The binder covers a mostly helical surface of a chemotaxis protein from Chitiniphilus, where nonpolar side chains lie among charged and polar ones. The binder is a 74-residue minibinder, and the target sequence may represent a single domain. None of these designs has been made or assayed, so all structures and binding effects are predictions.

Target sequence: MDFDHAIMAHAEWRLKFTLAIGRQEQIDVAHVDADDCCTLGVWLKGDAGQLFGKLPAWADCVRLHEQFHHEASKVAATINGGHYYEAENMLLPGSSYCQASNELTGALNQLRDQAGL

Starting binder: MFEELKELIEAIKKLGDPRSEEYDLLKILEKFIRDLSRDNSKRKFDYEEYEMLYEIAFILFRLLRRRRRRRRRQ

Backbone model:
């Protein structure tokens, strides 16, 4: 697993949402909500669970990855409802979305350290 | 990769008045990202730099959207 790439891929959703707000475009909510289908989700529930499932950071990553996709789905739904200024506010520093993103990034770094990767 | 940041900046440029100070700041940011992209082949990607650049672009995005709403009808 390339942890830097996984962190970046999840961080880029904030940028994708910003683009959709500016262009007033629809977001595929099912794609955003599919945490078990993204590369990180598949790895966490598969090989990582078998190799590192006893590490505290693994459980944190699983929980926080699901929370991140939950928050991202709320932003996408807000954009799709045409509530663009509300969606902007949901992307501000300190929002529940940004908190979930930061916590996931931290948990991924801890898993990397605990796993010796 | 900085390609997505470049795309965001291009989208933000369509919102702004090219003569505004905010637009000039956006052009400076665009140049800075372009220069960083050229150097990236010799340096590891820095997640914190990406986040800082995104935050600057997001501030400009919000400012230019607010000015567009405040524009008087002719």
């Amino acid at each position: 697993m390339d942890f830097d790439h996984a962190i970046m891929a999840h961080a880029e959703w904030r940028l994708k949402f910003t683009l959709a707000i500016g262009r007033q475009e629809q977001i595929d909510v099912a794609h955003v909500d599919a945490d078990d289908c993204c590369t990180l989700g598949v790895w966490l529930k598969g090989d990582a669970g078998q190799l590192f499932g006893k590490l505290p950071a693994w459980a944190d990553c699983v929980r926080l990855h699901e929370q991140f996709h939950h928050e991202a789905s709320k932003v996408a739904a807000t954009i799709n409802g045409g509530h663009y200024y509300e969606a902007e506010n949901m992307l501000l520093p300190g929002s529940s979305y940004c908190q979930a993103s930061n916590e996931l990034t931290g948990a991924l770094n801890q898993l990397r350290d605990q796993a010796g990767l | 990769m900085f390609e997505e940041l470049k795309e965001l900046i291009e989208a933000i440029k369509k919102l702004g008045d090219p003569r505004s100070e905010e637009y000039d700041l956006l052009k400076i940011l665009e140049k800075f990202i372009r220069d960083l992209s050229r150097d990236n082949s010799k340096r590891k990607f820095d997640y914190e730099e990406y986040e800082m650049l995104y935050e600057i672009a997001f501030i400009l995005f919000r400012l230019l959207r607010r000015r567009r709403r405040r524009r008087r009808r002719q």

In the starting model, binder helix 1 lies against target L15, T18 and L19, while helix 3 runs from target I7 and A11, past R14, to Y85, E88 and L92. Each design is compared with the parent sequence, the best binder up to that point. Substitutions always refer to the binder.

Computationally, the binder carrying Y47->Q + Y54->H binds far less favorably than the parent sequence. In the parent, Y47 rests on target I7, A11 and T105, and Y54 lies against target R14 and L15 while hydrogen bonding to T18. Both replacements are smaller and more polar, which may weaken packing, but the variant cannot be placed reliably.

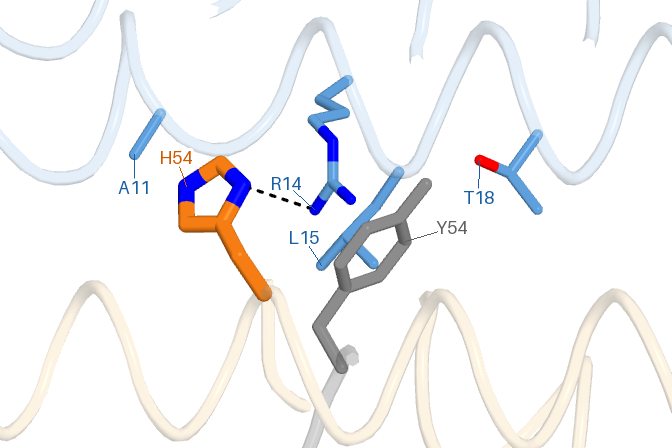
Y54->H near target A11, R14, L15 and T18, with the old side chain gray, the new one orange and target residues blue. Dashes in these pictures mark polar contacts in a single prediction; the discussion ignores those that don't recur across predictions.

Against the target, the L5->A + F45->M + Y47->R + R62->K form is predicted to perform far worse than the parent sequence. Originally, L5 touches target L15, the loop residue F45 covers target M8, and R62 lies along target E88 and L92. The new binding geometry is uncertain, although the loss of aromatic rings at 45 and 47 is a plausible cost.

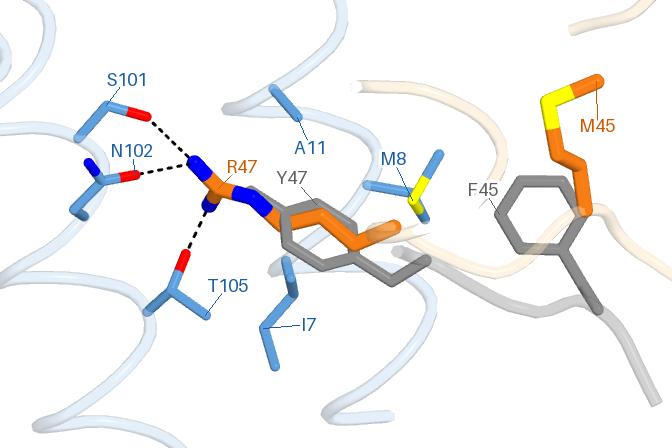
Y47->R and F45->M beside target I7, M8, A11, S101, N102 and T105.

For D46->T + Y47->A, the prediction is reduced binding. D46, in the loop before helix 3, has no stable contact to lose, so suspicion falls on removing the Y47 ring from target I7, A11 and T105. No dependable model of the complex confirms this, and a change in the loop could also matter.

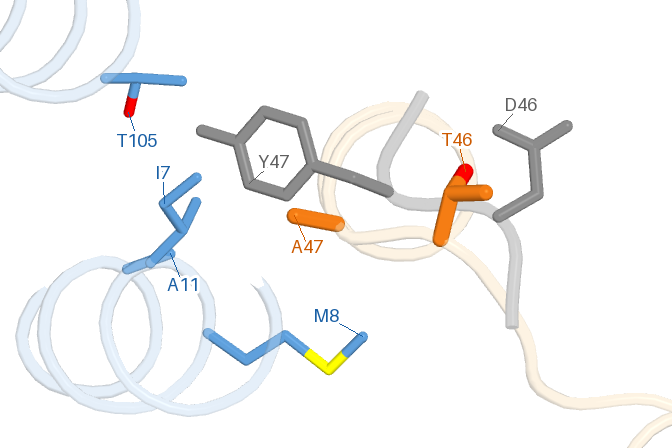
Y47->A and D46->T near target I7, M8, A11 and T105.

As for Y47->W + E55->M + F61->M + R69->T, the binder ends up with weaker predicted binding. W47 fails to keep the tyrosine's contacts, and M55 trades a salt bridge with target R14 for packing on P93. M61 still meets target T18, I21 and E88 but misses G22, and helix 1 loses some packing. Hydrogen bonds from T69 to target Y85 and from R62 to target N89 apparently do not compensate.

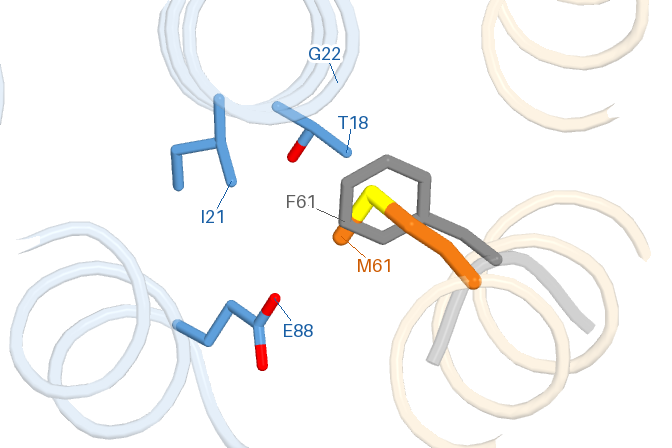
F61->M among target T18, I21, G22 and E88.

The set F45->L + Y50->F + Y54->N + R65->Y appears strongly unfavorable to predicted binding. In the parent, F45 and Y50 share target M8, Y50 and Y54 share target L15, and R65 forms a salt bridge with target E88. Tyrosine cannot supply that charge, and asparagine offers little nonpolar surface, but without a settled binding geometry the causes cannot be separated.

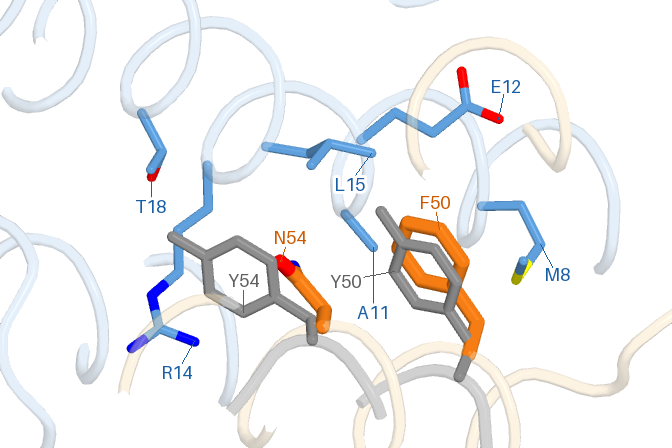
Y50->F and Y54->N with target M8, A11, E12, R14, L15 and T18.

In the calculations, the binder carrying E4->Q + E7->Y + Y47->S + F61->Y compares very poorly with the parent sequence. Q4 removes a negative charge close to target E12, which should be helpful in principle. However, Y7 cannot form E7's salt bridge with target R23, S47 lacks a ring, and Y61 adds a hydroxyl to a ring that sat against target I21 and G22. The resulting contacts are unresolved.

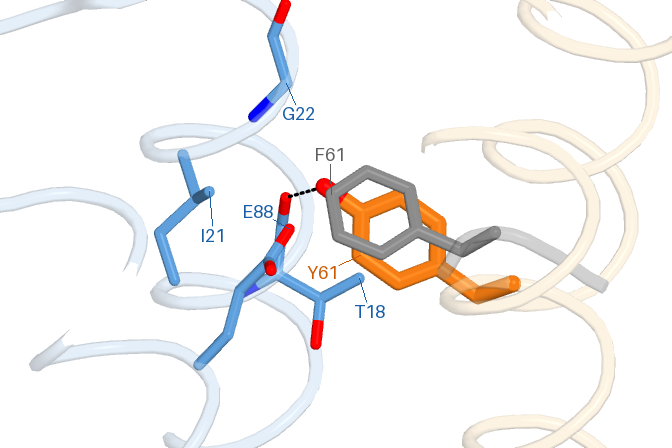
F61->Y next to target T18, I21, G22 and E88.

The L5->M + E7->Q + L8->W + R62->W form is expected to perform far worse than the parent sequence. L8 normally fits against target L15, T18 and L19, where tryptophan may be too bulky, and Q7 gives up the charge that pairs with target R23. W62 likewise removes a positive charge beside target E88. These are inferences from the parent, since the variant has no clear placement.

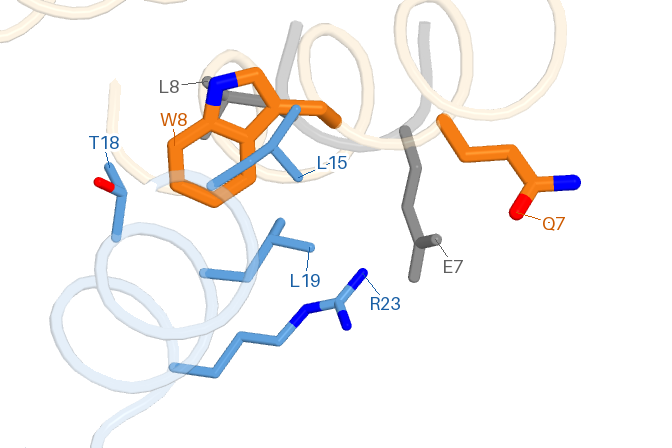
L8->W and E7->Q, with the variant laid onto the earlier design's pose, near target L15, T18, L19 and R23.

With Y54->W + R69->I, the predicted result is a large drop in binding. Tryptophan puts a larger ring where Y54 meets target R14, L15 and T18, and isoleucine shortens the side chain that reaches target Y85. Crowding at position 54 is a possible cause, though the modelled complex is too uncertain to show it.

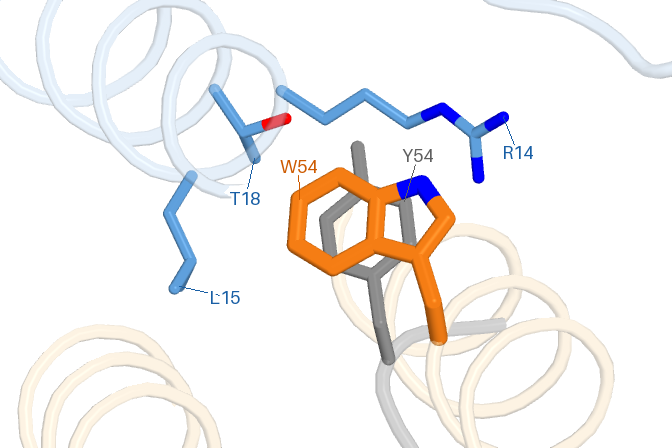
Y54->W facing target R14, L15 and T18.

After E7->R + D35->E + Y47->A + R65->G, the binder is predicted to end up binding far worse. R7 turns an attraction to target R23 into a likely repulsion, while G65 removes the salt bridge to target E88 and may loosen helix 3. Position 47 again loses its ring, and D35 has no lasting contact to give up. The variant adopts no well-defined position on the target.

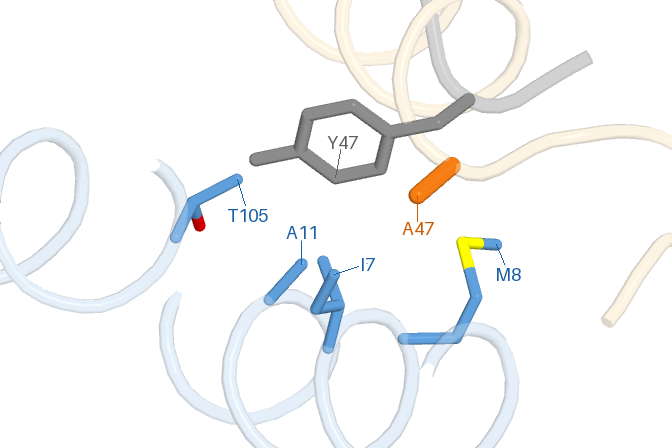
Y47->A near target I7, M8, A11 and T105.

Placed in the parent sequence, G16->S + Y47->R + Y50->F + E55->D seems unfavorable to computed binding. G16 is a loop residue without stable target contacts, and F50 retains the ring that lies on target M8 and L15. The likelier costs are a charge in place of Y47 and a shorter acid reaching for target R14, although the new contacts cannot be assigned.

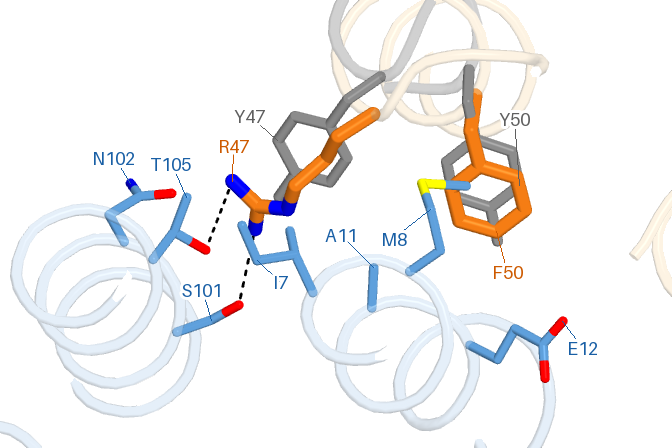
Y47->R and Y50->F with target I7, M8, A11, E12, S101, N102 and T105.

Computationally, the binder carrying E4->N + Y54->V binds far more favorably than the parent sequence. E4 sat close to the like-charged target E12, whereas neutral N4 hydrogen bonds to it. V54 gives up the hydrogen bond to target T18 but packs on target A11, R14 and L15. Helix 1 also rearranges: binder L8 gains target E12 and K16, and binder A11 gains target L19, while L5 and E7 lose packing.

Relief of repulsion and a closer fit around a compact nonpolar residue are both plausible explanations, and neither substitution is tested alone. Both are carried forward as the new parent sequence.

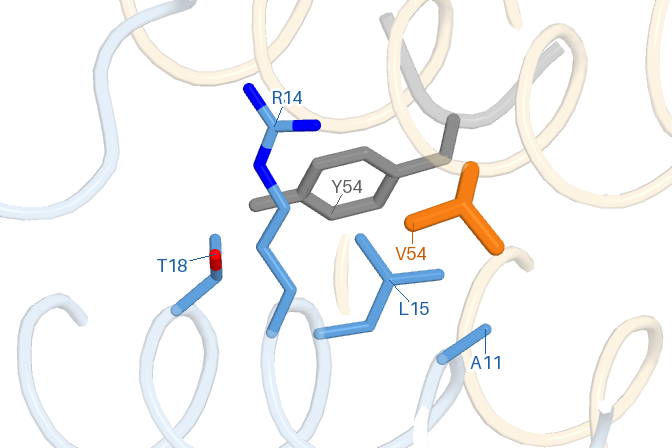
Y54->V among target A11, R14, L15 and T18.

Against the target, the I9->V + L15->F + F45->Y + E55->K form is modelled as performing far worse than this parent. Binder F15 loses the leucine's contact with target G22, V9 loses a marginal touch on target L15, and Y45 keeps target M8 but not D4. K55 replaces the salt bridge to target R14 with a like charge that only grazes it, probably a substantial cost. Helix 1 also reverts toward its starting contacts.

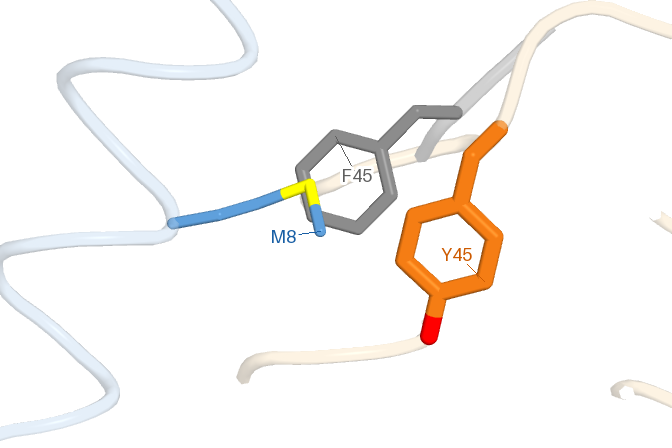
F45->Y beside target M8, with the old binder laid onto the new pose.

For M1->E + I12->V + F45->W + R69->H, the calculations indicate sharply reduced binding. In the parent, M1 and F45 both pack on target M8, binder I12 sits on target L15, T18 and L19, and R69 hydrogen bonds to target Y85. A charge at position 1, a shorter side chain at 12 or a bulkier one at 45 could each disturb nonpolar packing, but the variant's geometry is undetermined.

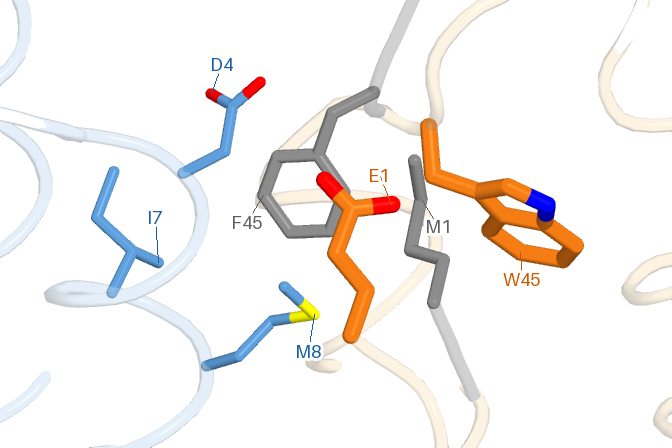
F45->W and M1->E, with the variant laid onto the earlier design's pose, near target D4, I7 and M8.

As for E30->L + R34->D + S37->I + Y50->F, the binder ends up with better predicted binding. Positions 30, 34 and 37, in helix 2, make no stable target contact before or after. F50 keeps the packing on target M8, A11 and E12 without the tyrosine's hydrogen bond to E12. F61 gains contact with target E88, while N4 and R69 lose their hydrogen bonds.

The contacts do not readily explain the gain, and Y50->F also occurs in earlier, poorer designs, so an indirect effect of helix 2 is possible. All four substitutions enter the parent sequence.

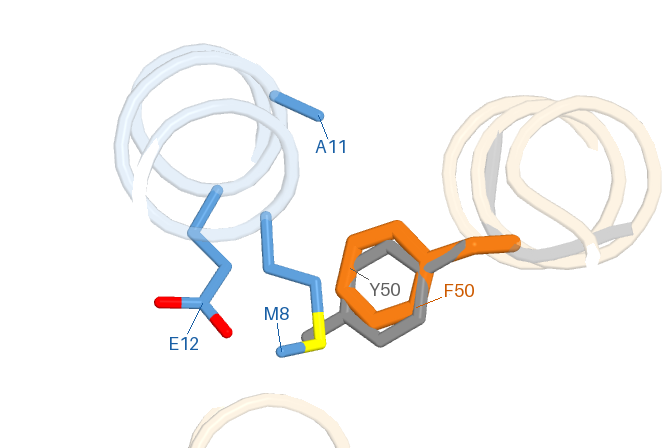
Y50->F against target M8, A11 and E12.

In this parent, S41->R + F58->Y appears strongly unfavorable to predicted binding. F58 sits among target T18, E88, L91 and L92, and tyrosine adds a hydroxyl to that ring. S41, in helix 2, has no regular contact with the target. With no trustworthy placement for the variant, this design alone cannot show which change is responsible.

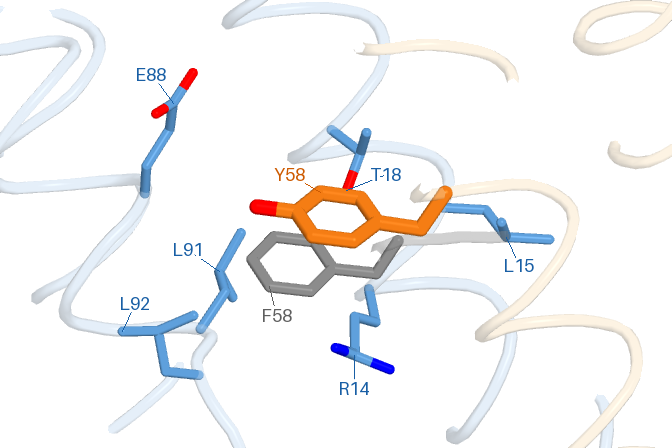
F58->Y with target R14, L15, T18, E88, L91 and L92.

By computation, the binder carrying L5->Y + Y47->H + F50->L + F61->W binds far less favorably than the parent sequence. L5 is only marginally involved in the parent, but Y47 now rests on target T105 and N109, F50 covers target M8, A11 and E12, and F61 lies against target I21 and G22. Reshaping these aromatic residues together may spoil the fit, though the new arrangement is unclear.

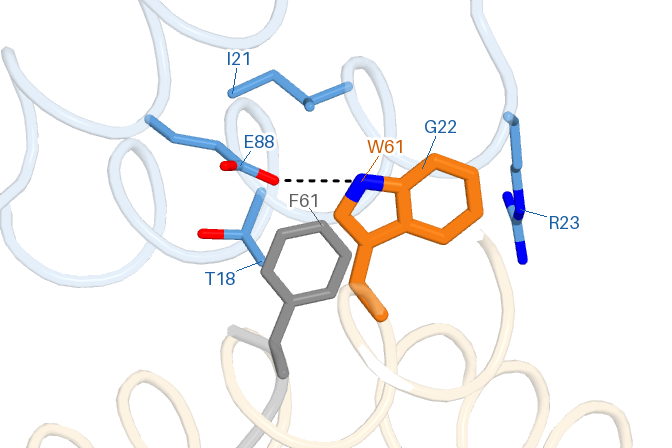
F61->W near target T18, I21, G22, R23 and E88.

The L25->F + F58->Y form is predicted to perform on a par with the parent sequence, which is retained. Position 25 stays out of the interface. Y58 leaves target T18, keeps E88, L91 and L92, adds R14 and P93, and hydrogen bonds to the E88 backbone. Tyrosine can therefore be accommodated, which suggests that the earlier loss involves S41->R or that F25 compensates indirectly.

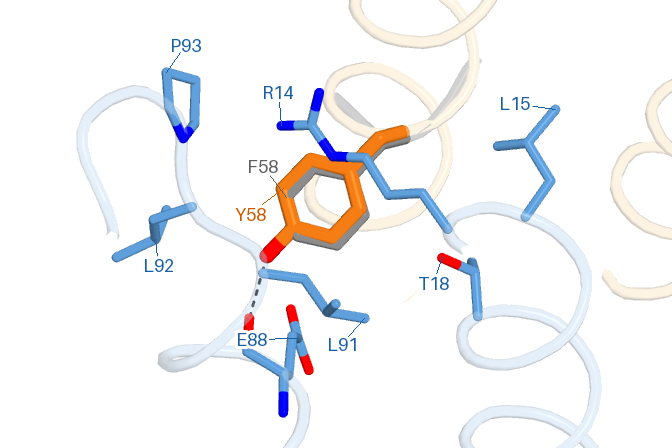
F58->Y among target R14, L15, T18, E88, L91, L92 and P93.

With L8->Q + L15->V + R62->K + R65->L, the prediction is a large reduction in binding. Q8 hydrogen bonds to target E12 but no longer packs on target L15, and binder V15 only skims target G22 and its neighbors. K62 and L65 both lose their salt bridges to target E88, retaining packing on target L92 and G22, respectively. R69 pairs with E88 instead, which apparently does not offset these losses.

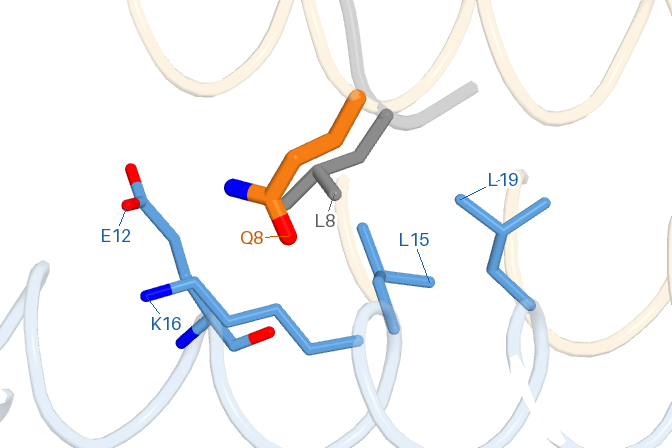
L8->Q beside target E12, L15, K16 and L19.

The best design overall carries E4->N + E30->L + R34->D + S37->I + Y50->F + Y54->V. It is predicted to bind far better than the starting binder, with a confidently modelled interface.

Final binder: MFENLKELIEAIKKLGDPRSEEYDLLKILLKFIDDLIRDNSKRKFDYEEFEMLVEIAFILFRLLRRRRRRRRRQ

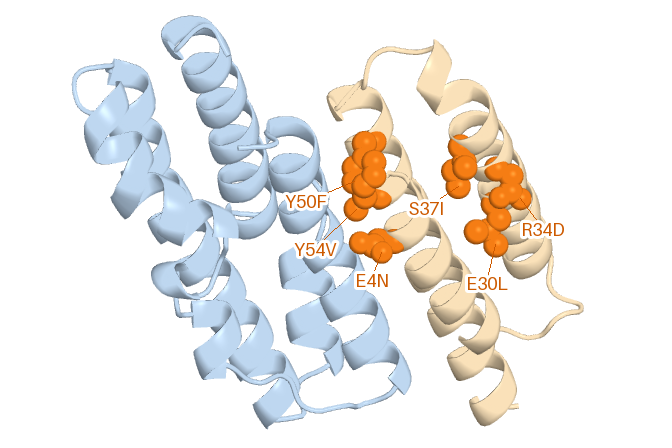
The whole final complex, with the target pale blue, the binder pale orange and side chains that differ from the start as orange spheres.

The predictions favor nonpolar coverage of the target helix from M8 to G22, supported by complementary charges. Binder L8, I12, V54 and A57 surround target L15, while M1, F45 and F50 cover target M8. Position 54 does best with compact valine, and position 4 with a neutral residue near target E12, although these were changed together. Aromatic rings are favored at 47 (tyrosine, on target T105 and N109), 58 (phenylalanine or possibly tyrosine, on target L91 and L92) and 61 (phenylalanine, on target I21 and G22). Glutamate at 55 pairs with target R14, and arginines at 62 and 65 pair with target E88.

The predictions disfavor designs that replace Y47, put tryptophan at 8, 45, 54 or 61, make position 8 or 54 more polar, or break the charge pairs with target R14 and E88. Because every design combines substitutions, these preferences are inferred from groups of changes and remain uncertain for any single position.